# Side-chain swaps in a minibinder against nucleoside diphosphate kinase

The target was a eukaryotic nucleoside diphosphate kinase: TDSSSDVHRLPGTDPVHWVIIGWTGVNERTFVAVKPDGVQRRLVGDIVRRFEKKGFKLVGMKLVQASEDLLKDHYRDLRTKPFFDGLVRYMGSGPVVAMVWQGLDVVKTSRRMLGETNPADSLPGTVRGDYCVEVGRNVIHGSDSVESAQREISLWFRNEEIQCWEDPASPWIYA

The starting minibinder was: GELFSDYSPRQQDDILDAAVEAVNQKRRVEALAGTPAMRSPAARKRAKIVMKEYEQMKAFMEEMERKRKEAEAKKQ

Predicted structure:
Amino acid sequence: TDSSSDVHRLPGTDPVHWVIIGWTGVNERTFVAVKPDGVQRRLVGDIVRRFEKKGFKLVGMKLVQASEDLLKDHYRDLRTKPFFDGLVRYMGSGPVVAMVWQGLDVVKTSRRMLGETNPADSLPGTVRGDYCVEVGRNVIHGSDSVESAQREISLWFRNEEIQCWEDPASPWIYA
Amino acid sequence: GELFSDYSPRQQDDILDAAVEAVNQKRRVEALAGTPAMRSPAARKRAKIVMKEYEQMKAFMEEMERKRKEAEAKKQ
Repeated sequence: TDSSSDVHRLPGTDPVHWVIIGWTGVNERTFVAVKPDGVQRRLVGDIVRRFEKKGFKLVGMKLVQASEDLLKDHYRDLRTKPFFDGLVRYMGSGPVVAMVWQGLDVVKTSRRMLGETNPADSLPGTVRGDYCVEVGRNVIHGSDSVESAQREISLWFRNEEIQCWEDPASPWIYA
Repeated sequence: GELFSDYSPRQQDDILDAAVEAVNQKRRVEALAGTPAMRSPAARKRAKIVMKEYEQMKAFMEEMERKRKEAEAKKQ
């Protein structure tokens, strides 16, 4: 399909309905966070550059010290695991850069861009003896599904912190 | 426990992040062992927490590996 169909308004829908269903196609969004070690290693610029070079639109960005309550909600699906407190402590150990990126298949593509190595194929094999892995691979968070992205964006950002703007590069990226 | 492969990709990342952090913190405690920085009550309390979290993460990872081996044996 051509890229023009991805910005097509659905017939008979009002703007509010279009915003509600706008998590698909070129309007798909994902949550990306540079974790405290990534911020301290000055990786923010590299990460932003990678997403912009891929053609994704930045629609939200902030440097934030995450509260304990936010982090407990973020990791709530792991709250019964023995490592839960460590995750919350780590993510609260310094500021993170929270970001929202928009674009076609951005959730799946951002996972690939982050250099996702299948943990079963490489990291579990390298961790079995002493549980140590290369730190640089673990400094970025990216949503793993559209559903997770919707939840994470809503958790980390207020609606007014998300910007609706027209990217002049869109005709060149999606044409 | 559950198999590692039963976790979602985000959960798998979180598990591995937790494992890396536990190892890194254990290494920091070990590097400071016997130095003046580790003699304060607050530093020793934090070190005890770090070591407990490391052992819990180690046990969690070992249990997942045990379950993986059992699942593979049942397929034979």

All structures and binding effects described here were computed rather than measured, so however plausible they seem, they remain predictions.

## K58F

The first mutant, K58F, was predicted to be neutral. Binder Lys58, in helix 2, had no lasting contact with the target. Phenylalanine rested against target Arg128, while binder Ala18 lost touch with target Leu87. The gain and loss may have cancelled out. The starting design remained the reference, the best design so far and the basis for the next swap.

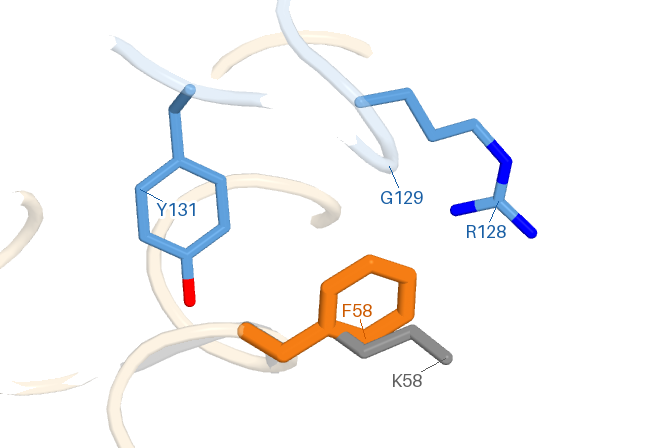
K58F, with the old side chain in gray, the new one in orange, and target Arg128, Gly129 and Tyr131 in blue. These views use one predicted model apiece and draw its polar contacts as dashes; the text follows the consensus of the predictions, so the two can differ.

## Y7Q

Y7Q was predicted to be severely damaging and was dropped. In the loop before helix 1, binder Tyr7 had both hydrogen-bonded to target Lys81 and lain against it. With glutamine, no reliable binding arrangement emerged. Glutamine can form hydrogen bonds too, so the missing ingredient may have been the ring's broad surface.

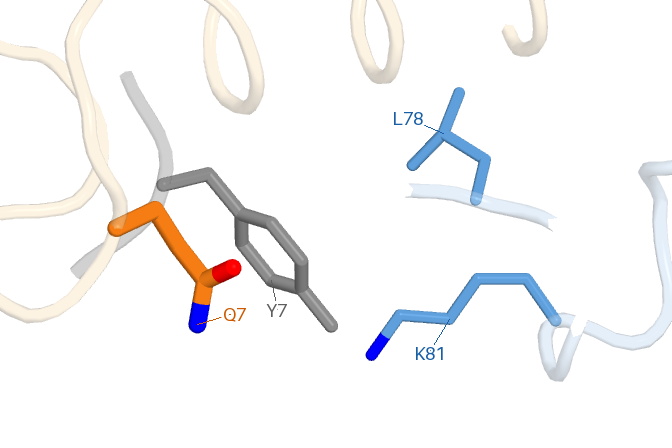
Y7Q beside target Leu78 and Lys81.

## Y7E

At the same position, Y7E was predicted to be highly deleterious. Glutamate could in principle pair with target Lys81, yet the binder could not be placed with confidence. A complementary charge apparently did not replace aromatic packing, and Tyr7 stayed.

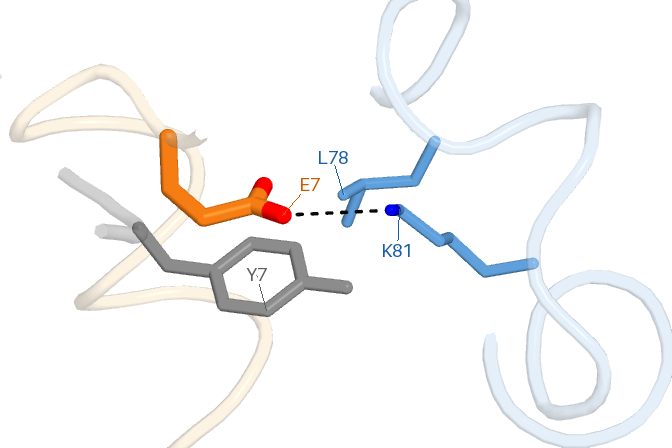
Y7E beside target Leu78 and Lys81.

## S8D

The neighboring swap, S8D, was predicted to be very harmful and was discarded. Binder Ser8, just before helix 1, had hydrogen-bonded to target Asp144. Aspartate would set one negative charge beside another, though the complex was too uncertain to confirm that explanation.

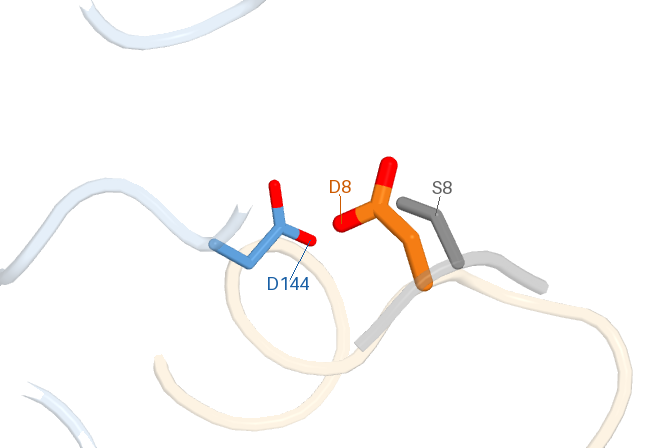
S8D next to target Asp144.

## Y54F

Removing a hydroxyl with Y54F was predicted to be harmless, with no real gain. Neither ring made a persistent target contact from this helix 2 position, which probably explains the indifference. The reference kept tyrosine.

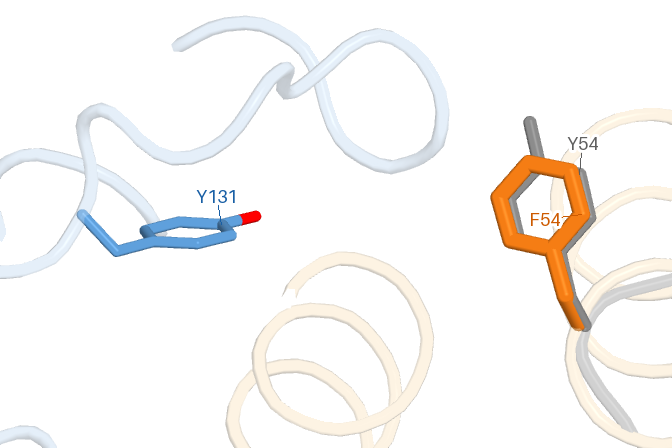
Y54F shown with target Tyr131.

## Q11H

Q11H was predicted to be beneficial. In helix 1, binder Gln11 had hydrogen-bonded to target Asp77 and packed against Asp77 and Leu78. Histidine kept the packing without the hydrogen bond. Its flat, less flexible side chain may have suited this loop, but the contacts alone did not explain the gain. This mutant became the reference.

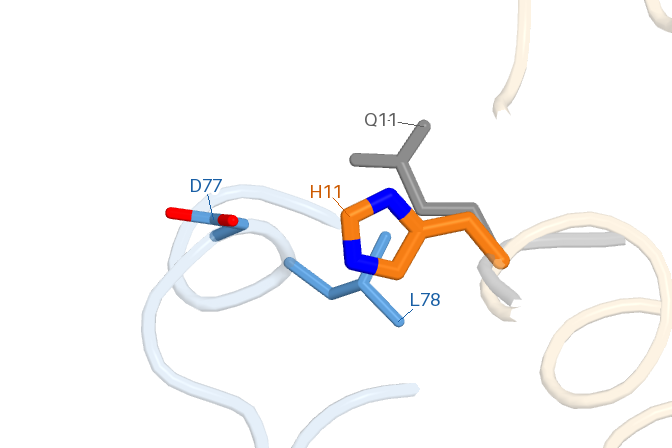
Q11H alongside target Asp77 and Leu78.

## D13E

Lengthening an acid in helix 1, D13E, was predicted to be deleterious. Binder Asp13 had formed a salt bridge with target Arg111. Glutamate kept it and also reached target Arg128 and Thr117, but the binder shifted: Ser8, Pro9 and the Arg10 backbone lost contacts with target Asp144. The longer reach seemed to come at the expense of the helix's first turn, and Asp13 was retained.

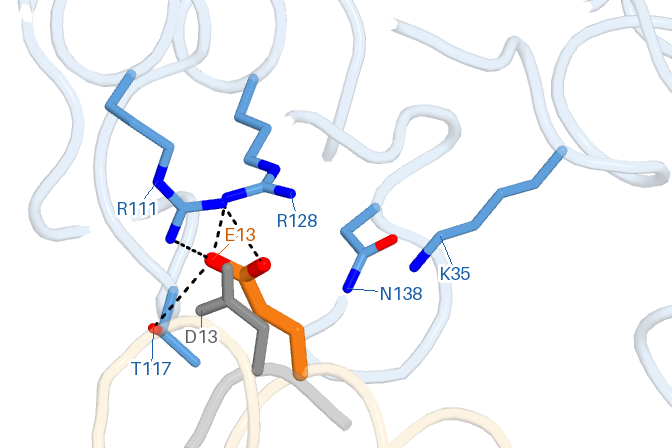
D13E among target Lys35, Arg111, Thr117, Arg128 and Asn138.

## E62Q

E62Q was predicted to be neutral and was not carried forward. Binder position 62, in helix 2, did not consistently engage the target as either acid or amide, so its charge appeared to matter little.

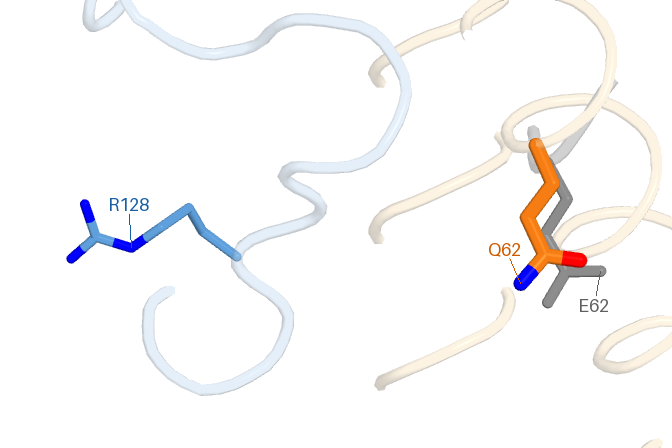
E62Q shown with target Arg128.

## D17Q

The helix 1 swap D17Q was predicted to be tolerated, leaving the reference unchanged. Binder Asp17 had made a salt bridge to target Lys35 and touched Asn138. Glutamine instead hydrogen-bonded to Lys35 and touched target Gly136. As the binder repositioned, its Asp13 gained target Thr117 and Arg128, while its Glu21 left target Tyr90. These changes may have roughly balanced.

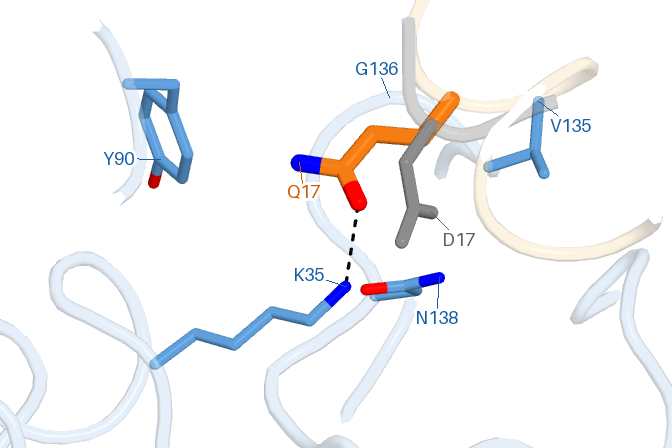
D17Q with target Lys35, Tyr90, Gly136 and Asn138.

## E53D

Shortening an acid in helix 2, E53D, was predicted to be advantageous. Aspartate preserved the salt bridge to target Arg89 and added contact with Gly86, perhaps letting the helices sit closer. The binder shifted, bringing its Tyr7, Arg10 and His11 against target Leu78, Ser148 and Tyr75, respectively. Some contacts disappeared, including the hydrogen bond from binder Ser8 to target Asp144. E53D joined Q11H in the reference.

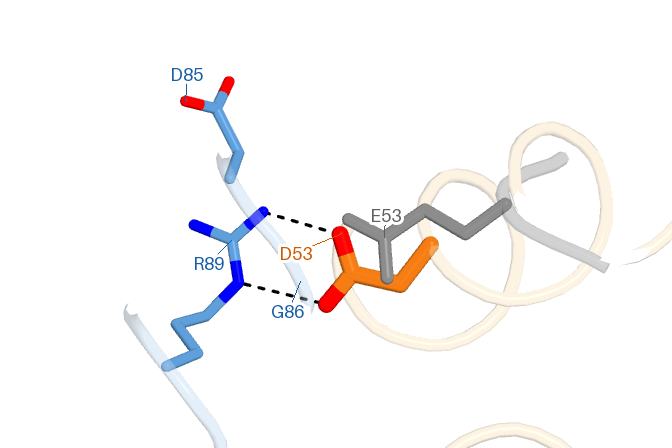
E53D facing target Asp85, Gly86 and Arg89.

## D13E with Asp53 in place

On the updated reference, D13E was again predicted to be harmful and was set aside. Binder Asp13 now reached target Arg111, Arg128 and Thr117 already, leaving glutamate little to add. Meanwhile, binder Pro9 and Arg10 lost packing against target Asp144 and Ser148, respectively, and binder Asp14 lost its hydrogen bond to target His141. The extra length again seemed to unsettle neighboring contacts.

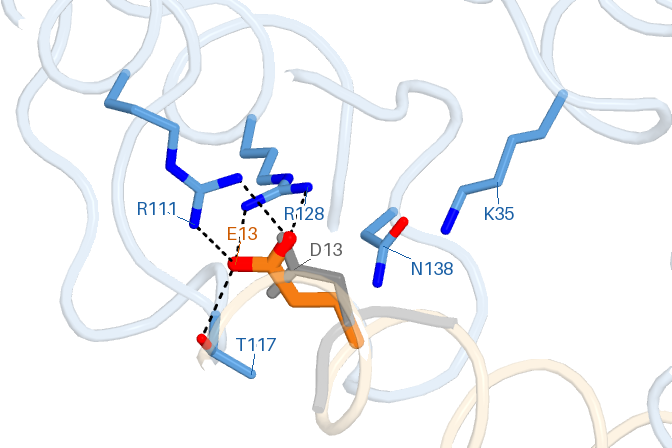
D13E with target Arg111, Thr117, Arg128 and Asn138.

## D13Q

D13Q was predicted to be strongly deleterious, so Asp13 stayed. Glutamine hydrogen-bonded to target Thr117 and Arg128 but gave up the salt bridges to Arg111 and Arg128. Binder Asp14 also stopped packing against target His141. Together with the glutamate mutants, this suggested that both negative charge and short length mattered here.

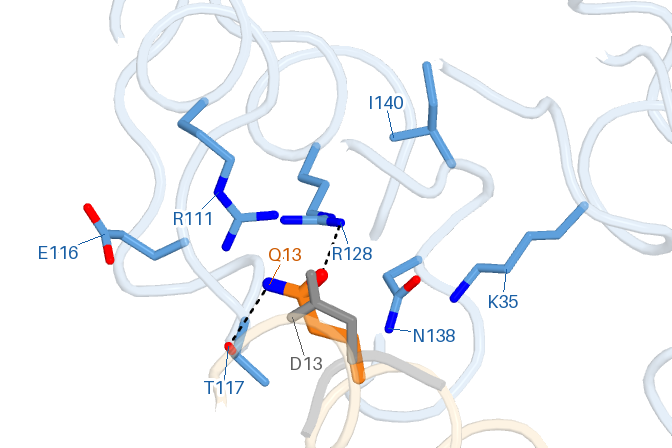
D13Q surrounded by target Lys35, Arg111, Thr117, Arg128 and Asn138.

## N24Y

Adding a ring with N24Y was predicted to be neutral. From helix 1, asparagine and tyrosine alike only grazed target Arg137. Binder Asp17 gained a hydrogen bond to target Asn138, but the ring itself found no substantial partner, and the swap was not kept.

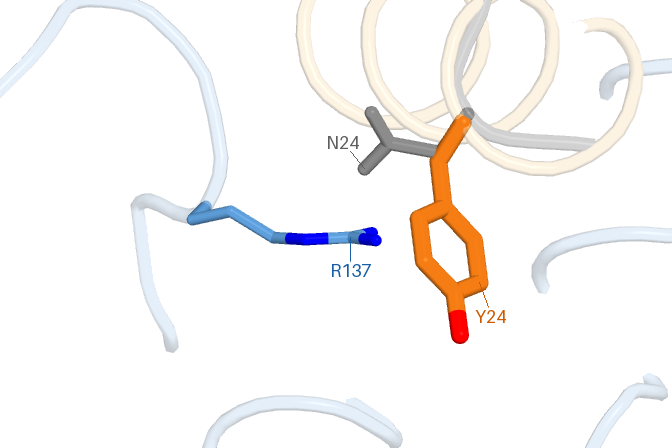
N24Y near target Arg137.

## S8N

S8N was predicted to be severely harmful and was rejected. By now binder Ser8 only brushed target Asp144, and asparagine held no stable contact. The losses were next door: binder Tyr7 left target Leu78, while Pro9 and the Arg10 backbone lost their hold on target Asp144. Since aspartate also fared badly, the small serine may have helped shape the entry into helix 1.

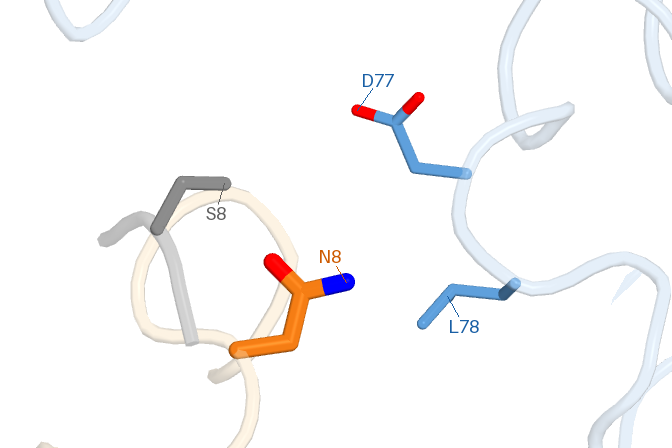
S8N with target Asp77 and Leu78, the old binder superimposed on the new pose.

## D17S

D17S was predicted to be helpful and entered the reference. Binder Asp17 had paired with target Lys35 but also sat near the negative Asp37. Serine removed that like-charge encounter, hydrogen-bonded to target Lys35, Asn138 and the Gly136 backbone, and stayed against Tyr90. Glutamine had also removed the charge, without benefit in an earlier reference, so serine's small size or hydroxyl probably contributed.

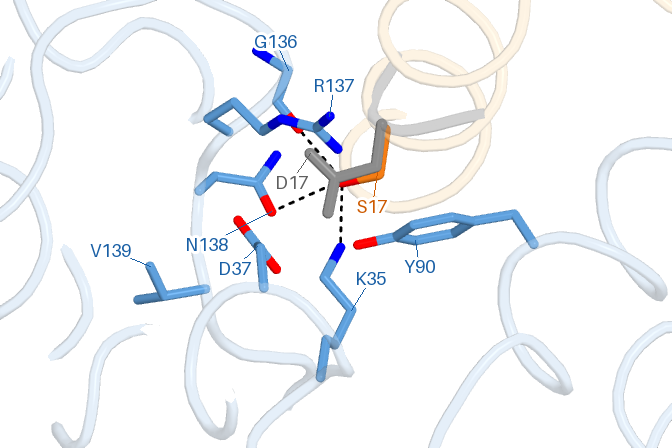
D17S among target Lys35, Asp37, Tyr90, Gly136 and Asn138.

## R10H

Near the start of helix 1, R10H was predicted to be damaging. Binder Arg10 had formed salt bridges with target Asp144 and Glu152 while lying against His141 and Ser148. Histidine offered the acids only hydrogen bonds and no longer reached Ser148. A shorter, mostly uncharged side chain seemed a poorer match for this acidic patch, and arginine remained.

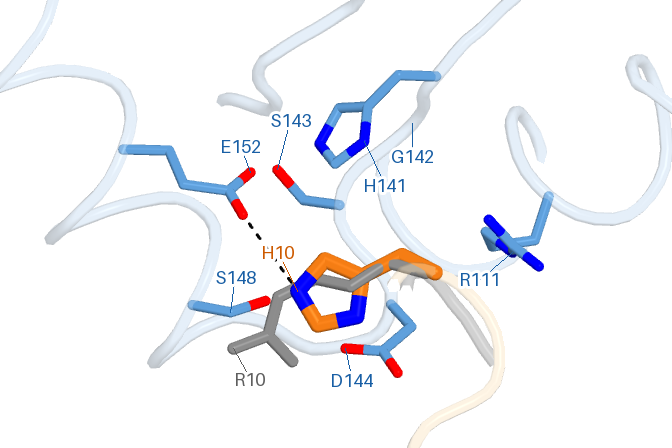
R10H with target His141, Asp144, Ser148 and Glu152.

## R10L

R10L was predicted to be highly damaging and was not adopted. Leucine nestled against target His141, Ser143 and Asp144 but made none of arginine's polar interactions. Binder Pro9, His11 and Asp14 lost packing too. The decline from arginine through histidine to leucine suggested that hydrogen bonds could partly replace the salt bridges, whereas hydrophobic contact alone could not.

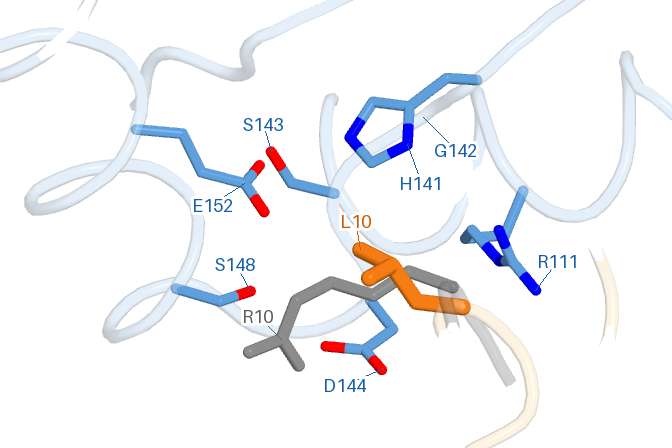
R10L with target His141, Ser143, Asp144 and Glu152.

## The resulting design

The best design carried Q11H, E53D and D17S. Together these swaps were predicted to be strongly beneficial relative to the start, and the interface was modelled with confidence.

Its sequence was: GELFSDYSPRHQDDILSAAVEAVNQKRRVEALAGTPAMRSPAARKRAKIVMKDYEQMKAFMEEMERKRKEAEAKKQ

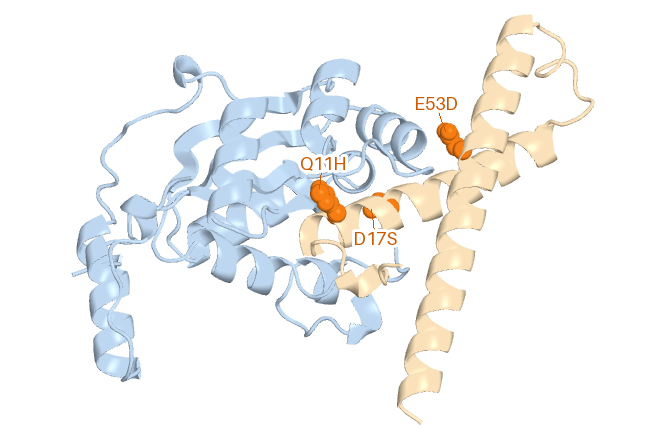
The final complex, with the target in pale blue, the binder in pale orange, and the Q11H, D17S and E53D side chains as orange spheres.

## What this target wants from a binder

The predictions favored closely matched polar side chains along binder helix 1. Position 10 suited a long, positive arginine facing target Asp144 and Glu152, and position 13 a short aspartate facing target Arg111 and Arg128. Position 17 did best with a small, uncharged serine beside target Lys35, and position 11 with histidine against target Tyr75 and Leu78. Binder Asp14, never varied, engaged target Lys35, Tyr75 and His141.

On helix 2, the predictions preferred a short acid at position 53 opposite target Arg89. Binder Ile15, Met57 and Phe60 gave target Phe83 hydrophobic cover, though no swap tested them. In the loop before helix 1, aromatic Tyr7 and small Ser8 outperformed every replacement tried.

The changes to avoid, by these predictions, were replacing those loop residues, removing the charge at position 10 or 13, and lengthening Asp13, even when that added local contacts. Swaps at the peripheral binder positions 24, 54, 58 and 62 made little difference.